Scientist: The target is a DinB family protein from a Chloroflexota bacterium: MGRVTTDTTPDGSSTGPASARPPRLVRLLWDAYDEVERVAGALPTPGQGRAIGRLNAGSWIVAHVAQQQEAYWCTGAQGLEPDEWLAGLDVGFGSEPSVPDYAESLAAFGRVRARAIPYLRSLRDGDLDSIMESSRGSGGAPTVGDLLVRSVGHLFVHTGELATIASLVGAPDMSPPGRLTHSTG

The starting design is a 65-residue minibinder: MSEWEAEAAIALADYLYTVYRNRPDGRPLSPARRELLRLGRAPDPREYLRDPENRRRIEAAYDAL

Folding the sequences together gives this model.
Amino acid sequence: MGRVTTDTTPDGSSTGPASARPPRLVRLLWDAYDEVERVAGALPTPGQGRAIGRLNAGSWIVAHVAQQQEAYWCTGAQGLEPDEWLAGLDVGFGSEPSVPDYAESLAAFGRVRARAIPYLRSLRDGDLDSIMESSRGSGGAPTVGDLLVRSVGHLFVHTGELATIASLVGAPDMSPPGRLTHSTG
Amino acid sequence: MSEWEAEAAIALADYLYTVYRNRPDGRPLSPARRELLRLGRAPDPREYLRDPENRRRIEAAYDAL
Repeated sequence: MGRVTTDTTPDGSSTGPASARPPRLVRLLWDAYDEVERVAGALPTPGQGRAIGRLNAGSWIVAHVAQQQEAYWCTGAQGLEPDEWLAGLDVGFGSEPSVPDYAESLAAFGRVRARAIPYLRSLRDGDLDSIMESSRGSGGAPTVGDLLVRSVGHLFVHTGELATIASLVGAPDMSPPGRLTHSTG
Repeated sequence: MSEWEAEAAIALADYLYTVYRNRPDGRPLSPARRELLRLGRAPDPREYLRDPENRRRIEAAYDAL
């Protein structure tokens, strides 16, 4: 296990537990967080509310995913108190249609993300089998890995919903840049 | 690729398929993105991933992100 210590750039070595890469699922969840913020940040005002018939308001979608992520990675995983603004909202599955304030919804998602990241960064592959007792349902308690997958799926479904709303209201190209880009290179 | 990572790849593929379908920009797809879109179009993505060759290609595409 001998490794030459160096002050060099990260290209060419990985070191110590503090610099260990989090699991692929955590990295993908962080990509999903980035996609929510990117797409929601570019959503034109008509999509932020209920511009298109019975489609969910953009603000509802953002607040909705923020509540799920808080439940898993802030209150559930860490025992943190719920975000005060989010706690006052009924944006769960099957809720009455509502249009929370868009700027507040985005800010709440940002706060939840910021509070979740230290816990998520601490995870290692072996932690994914751990039971998340705080999220026990009628079918049993999920593992951390189960909730990571559920988070990724839920965020991507709703980000796709936001991208669709954006397209309908004439927004610019919502194709992912960078790591998730669909183009060559 | 773990079973959790396979499920996450399915979710990513569905998202990318949705975004690509809504935004035909004319740019060519990278090889990794073509593989993920094949998964996103599969009628049964879990069955698709039971084929070892498909699973290997998707894992490589996922790692290339």

Where does it sit?

Colleague: Its first helix lies across a helical face of the target that includes L25, E35, V149, F156 and G160. Its fourth helix meets target R24 and L28, and the loop after its first helix runs beside the target's tail near H182. All structures and binding outcomes here are computed predictions, with no laboratory measurement behind them.

Scientist: What does the first step, Y15F/D25E, do to the binder?

Colleague: It becomes much less likely to bind, by the model, and has no reliable placement. In helix 1, Y15 hydrogen-bonds to target E35 and rests against F156, T159 and G160. Phenylalanine keeps the ring but lacks the hydroxyl for that bond. Loop residue D25 hydrogen-bonds to target H182, and glutamate lengthens its reach. Either swap could be responsible.

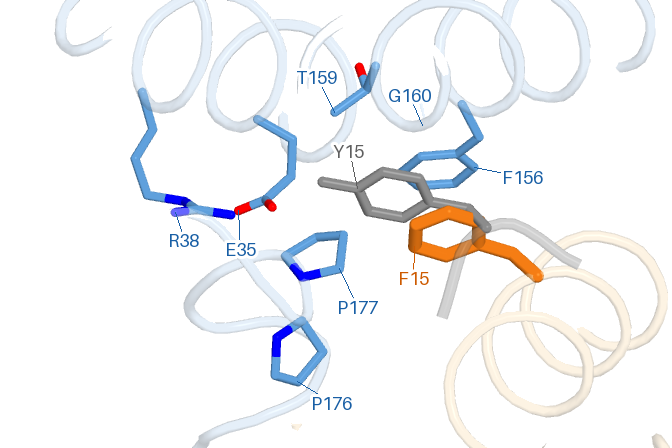
Y15F near target E35, F156, T159 and G160, with the old side chain gray, the new one orange and target residues blue. Only one of the repeated predictions is pictured each time, with dashes for its possible hydrogen bonds; the discussion ignores those that don't recur across predictions.

Scientist: And E7R?

Colleague: The predicted chance of binding is about the same. In helix 1, E7 only grazes target V149, while arginine lies against it. Binder L29 and R33, however, stop leaning on target H182, and L65 eases off R179. The starting design remains our baseline, the best so far.

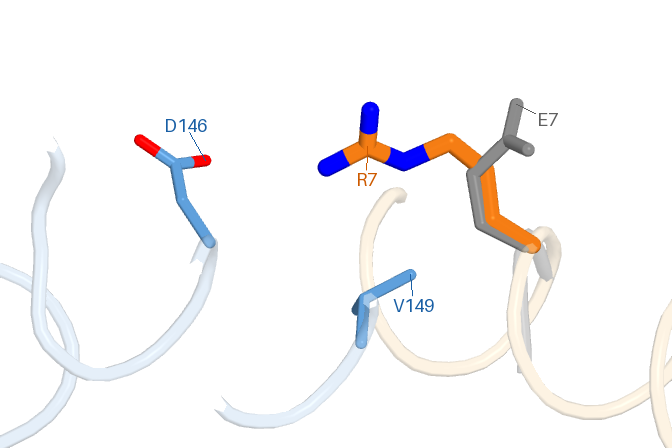
E7R beside target D146 and V149.

Scientist: How does E59D fare?

Colleague: That design is more likely to bind, by the model, and becomes the baseline. Both acids at this helix 4 position form a salt bridge with target R24, and binder L65 loses its side-on contact with target R179. The shorter aspartate may hold the bridge with less flexibility, but the contacts don't explain the gain.

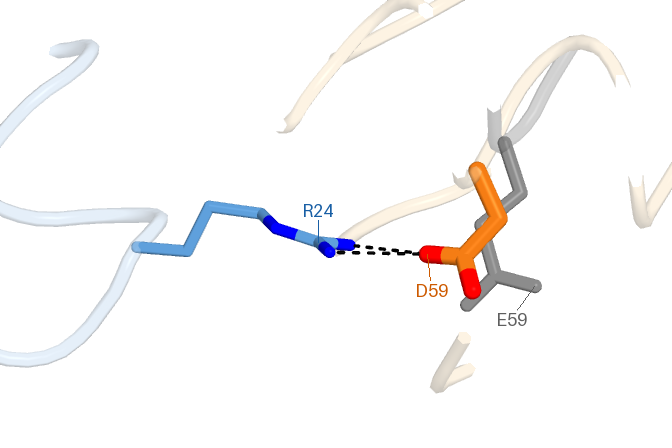
E59D beside target R24.

Scientist: What about W4S/L16F?

Colleague: By the model, binding is far less likely, and the binder's position is uncertain. W4 covers target L25, L128, D129, G145 and V149 and hydrogen-bonds to D146. Serine is probably too short to span that patch. Further along helix 1, L16 just brushes target P176 and L180, and phenylalanine adds bulk there. The effects can't be separated, and neither swap is kept.

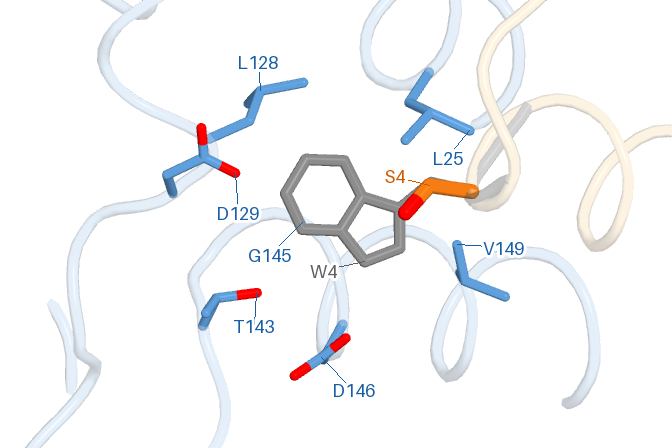
W4S among target L25, L128, D129, G145, D146 and V149.

Scientist: Next is E5K/L12M.

Colleague: This pair is also much less likely to bind, with no dependable modelled complex. Both positions are in helix 1. E5 forms a salt bridge with target R24, so lysine puts like charges together. L12 sits against target L28 and F156, where methionine would be hydrophobic but more flexible. I suspect the charge reversal, though this step doesn't isolate it.

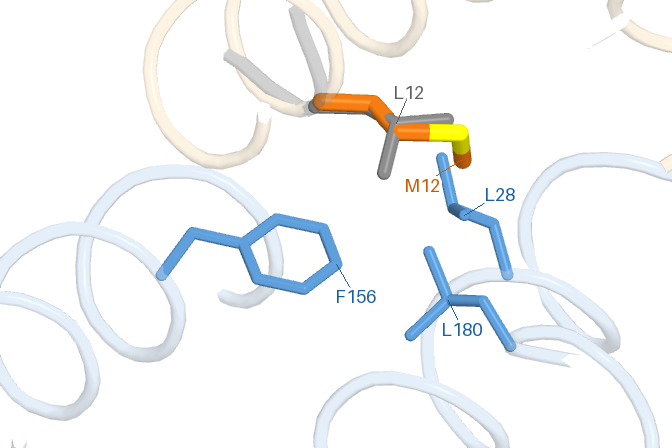
L12M near target L28, F156 and L180, with the variant laid onto the earlier design's pose.

Scientist: What happens with W4R?

Colleague: The model makes it more likely to bind, so R4 joins D59 in the baseline. Arginine gives up target L128 but still lies along L25, G145 and V149. It also forms salt bridges with D129 and D146 and a hydrogen bond to T143. That suggests a hydrophobic patch with an acidic rim, suited to a long stem with a positive tip. Elsewhere, binder L12 gains target L180, while V19 leaves P176.

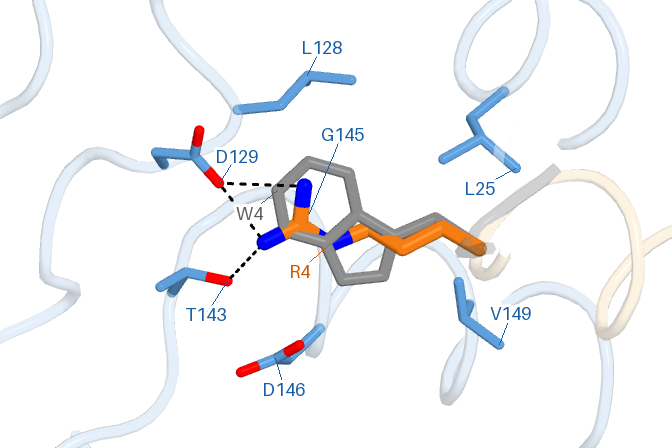
W4R among target L25, D129, T143, G145, D146 and V149.

Scientist: And R55S?

Colleague: It is less likely to bind, by the model, so R55 stays. Neither residue at this helix 4 position touches the target consistently. Binder S30 loses its contacts with target H182 and T184, while V19 regains P176. Serine favors helices less than arginine does, so the cost may come through the binder's own fold.

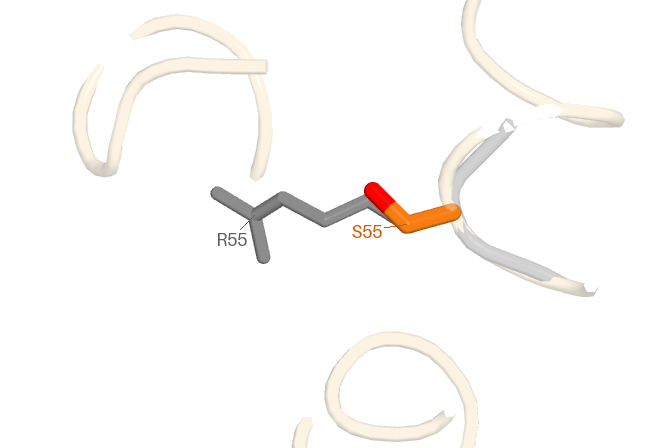
R55S, with no target residue close enough to be drawn.

Scientist: What does R41E do?

Colleague: It lowers the predicted likelihood of binding and is dropped. This helix 2 position has no lasting target contact with either residue, and the only contact lost is binder L29 against target H182. E7R loses that too without a net cost, so the contacts leave this unexplained.

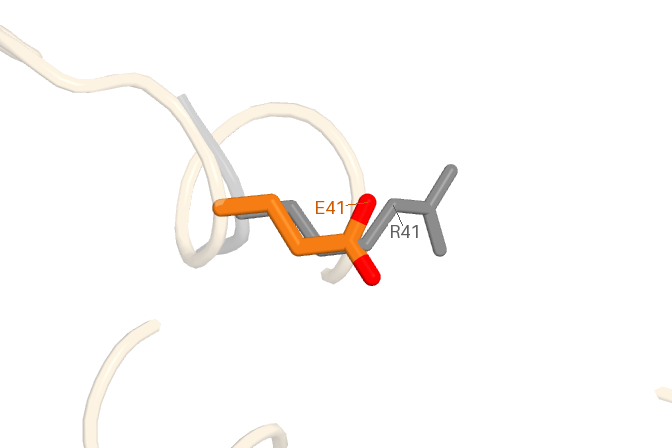
R41E, with no target residue near enough to appear.

Scientist: How about E7V/L16W?

Colleague: Binding becomes much less likely, by the model. Valine rests on target V149, and tryptophan lies against H182 and hydrogen-bonds to the L180 backbone. Meanwhile, binder S30 and R33 lose their hydrogen bonds to the backbones of target H182 and L180. The large ring may disturb the tail, or valine may weaken helix 1. Both aromatics at position 16 come with a second swap, so neither can be blamed alone.

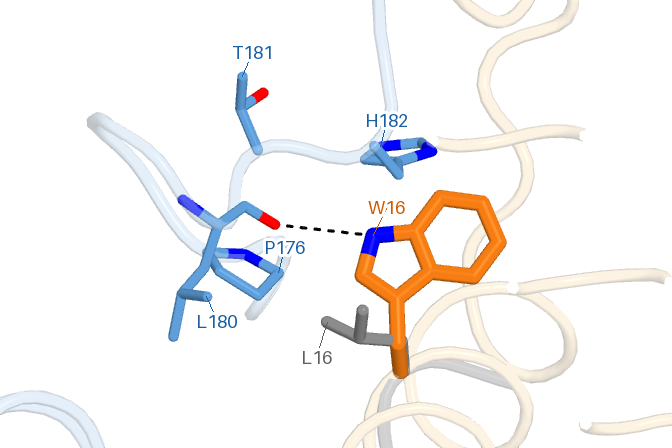
L16W near target P176, L180, T181 and H182.

Scientist: And T18I?

Colleague: The design is less likely to bind in the prediction, so T18 stays. This helix 1 threonine sits snugly on target G160, whereas isoleucine only skims G160 and T164. The backbone bond from binder S30 to target H182 also goes. Glycine lets a neighboring helix come close, and the larger side chain may hinder that approach.

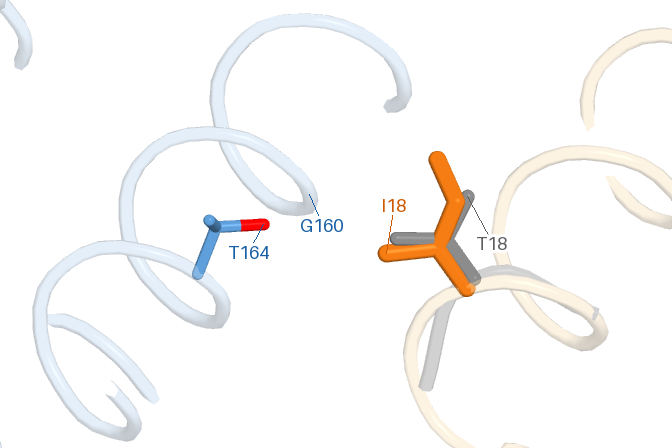
T18I beside target G160 and T164.

Scientist: What comes of A9L/L29P?

Colleague: Together they make binding more likely, by the model, and both enter the baseline. In helix 1, A9 has no regular target contact, but leucine reaches L28. In the loop, proline gives up the contact L29 had with target H182. Binder A8 now meets target V152, and Y62 hydrogen-bonds to D31. Binder S30 lets go of the tail, and R33 trades its bond to the target L180 backbone for one to G178. Added hydrophobic contact could help, as could a stiffer loop, so the credit belongs to the pair.

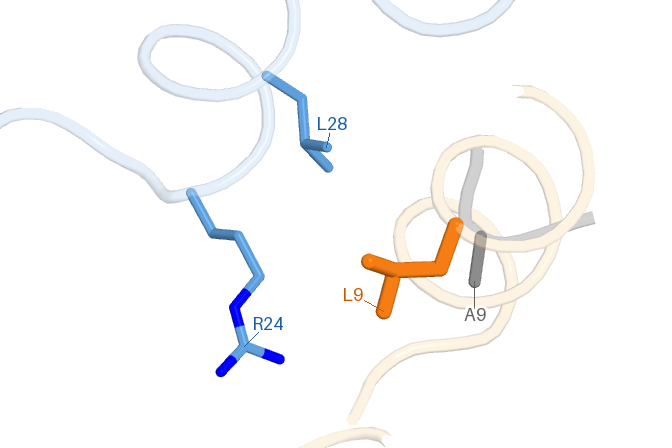
A9L near target R24 and L28.

Scientist: What about R33A?

Colleague: The modelled chance of binding hardly moves, and the baseline stands. From helix 2, R33 hydrogen-bonds to the backbone of target P176 and G178. Alanine can't do that and touches T181 instead. Binder R27 picks up target H182 and L65 picks up R179, while L12 loses L180. The tail seems able to settle in different ways.

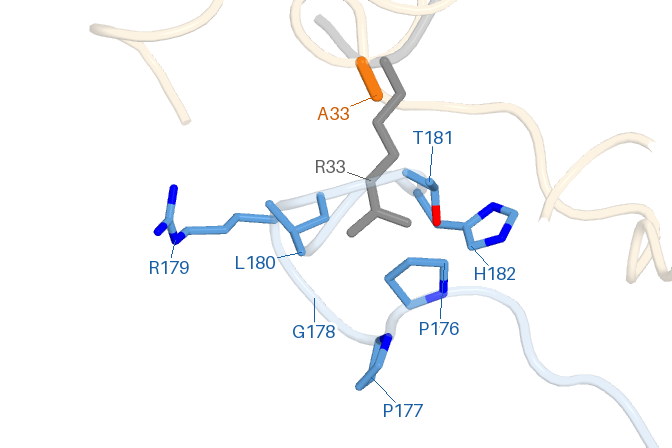
R33A beside the target stretch from P176 to H182.

Scientist: And A8W/Y62R?

Colleague: That variant is far less likely to bind, by the model, and its placement can't be trusted. A8 fits against target V152, where tryptophan may be too large. In helix 4, Y62 lies against target R24 and L28 and hydrogen-bonds to D31. Arginine removes the ring and brings positive charge near target R24 and R27. Either swap might account for the drop.

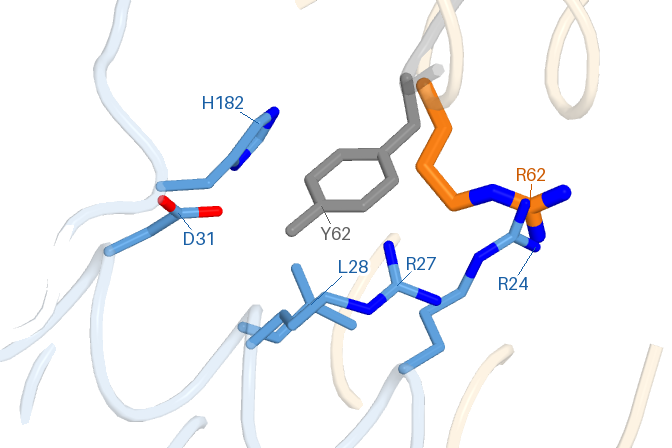
Y62R near target R24, R27, L28 and D31, with the variant laid onto the earlier design's pose.

Scientist: How does E5D compare?

Colleague: It is predicted to be about as likely to bind as the baseline, which keeps E5. Aspartate preserves the salt bridge with target R24 but no longer reaches L25, and binder L12 slips off target L180. The acid's length appears to matter little here.

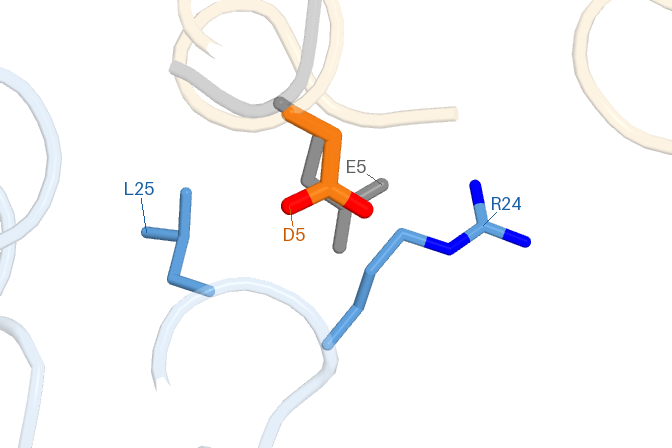
E5D beside target R24 and L25.

Scientist: And R23L?

Colleague: By the model, the likelihood of binding is essentially unchanged, so it isn't adopted. In the loop after helix 1, R23 touches target D173 and S175, and leucine retains only S175. The arginine has no salt bridge with D173, which may be why its charge is dispensable.

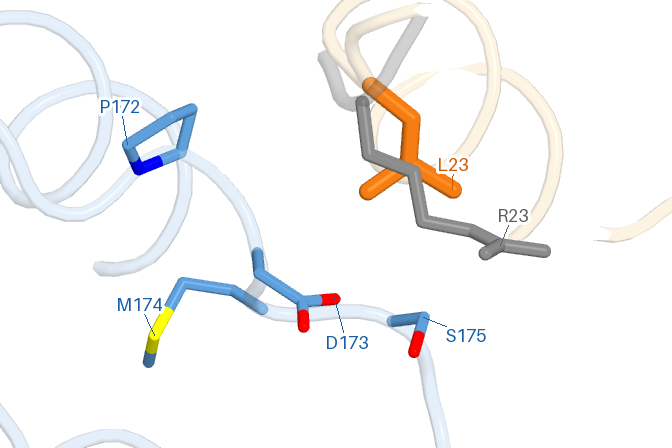
R23L near target P172, D173, M174 and S175.

Scientist: What does L65A do?

Colleague: It leaves the design much less likely to bind, by the model, and L65 stays. The binder's C-terminal leucine lies against target L180, while alanine makes only a backbone hydrogen bond to R179. Binder Y20 gains hydrogen bonds to target E35 and R38, and D25 to H182. But binder T18 leaves target G160, N22 leaves S167, and R33 loses its bond to G178. Removing the hydrophobic contact seems to shift the wider interface, and the new polar bonds don't make up for it.

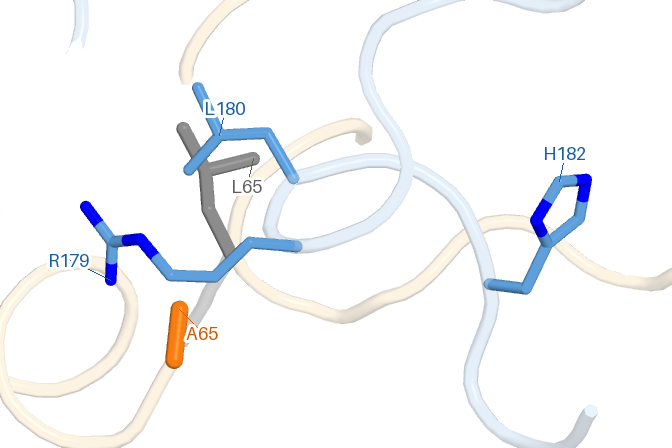
L65A near target R179, L180 and H182.

Scientist: And E5K on its own?

Colleague: Binding is far less likely, by the model, which finds no convincing arrangement for the complex. The baseline's E5 touches target L25 and forms a salt bridge with R24, which lysine would probably repel. Since aspartate is tolerated, charge is the likeliest cause. This swap could also explain the E5K/L12M result, leaving methionine's own effect unknown.

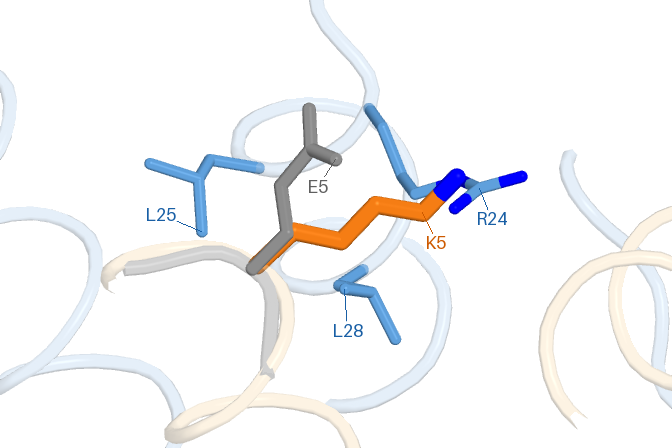
E5K near target R24, L25 and L28, with the variant laid onto the earlier design's pose.

Scientist: Which design comes out best overall?

Colleague: The one carrying W4R/A9L/L29P/E59D. By the model, it is much more likely to bind than the start, and its interface is confidently predicted. Its sequence is: MSEREAEALIALADYLYTVYRNRPDGRPPSPARRELLRLGRAPDPREYLRDPENRRRIDAAYDAL

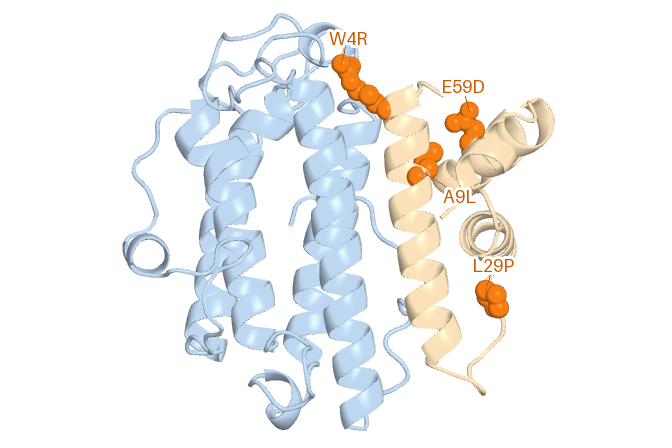
The whole final complex, with the target pale blue, the binder pale orange and the side chains that differ from the start as orange spheres.

Scientist: So what does this target want from a binder?

Colleague: The predictions favor acids around target R24, supplied by binder positions 5, 59 and 63. Either acid serves at 5, aspartate does better at 59, and 63 is untested. At binder position 4 they favor arginine, which spans the hydrophobic patch and reaches target D129 and D146.

The best design sets binder L9 and L12 against target L28, with L12 also on F156, and L65 against L180. Small binder residues, A8 and T18, face target V152 and G160. Binder Y15 and Y62 each combine ring contact with a hydrogen bond, to target E35 and D31 respectively. The evidence at positions 8, 9, 12, 15 and 62, and for the loop's P29, comes only from paired swaps. Binder positions 7, 23 and 33 each tolerate a substitution.

The predictions argue against lysine at 5, isoleucine at 18 and trimming the leucine at 65, and more tentatively against aromatics at 8 or 16. They also favor keeping binder R41 and R55, even though neither has a steady contact with the target.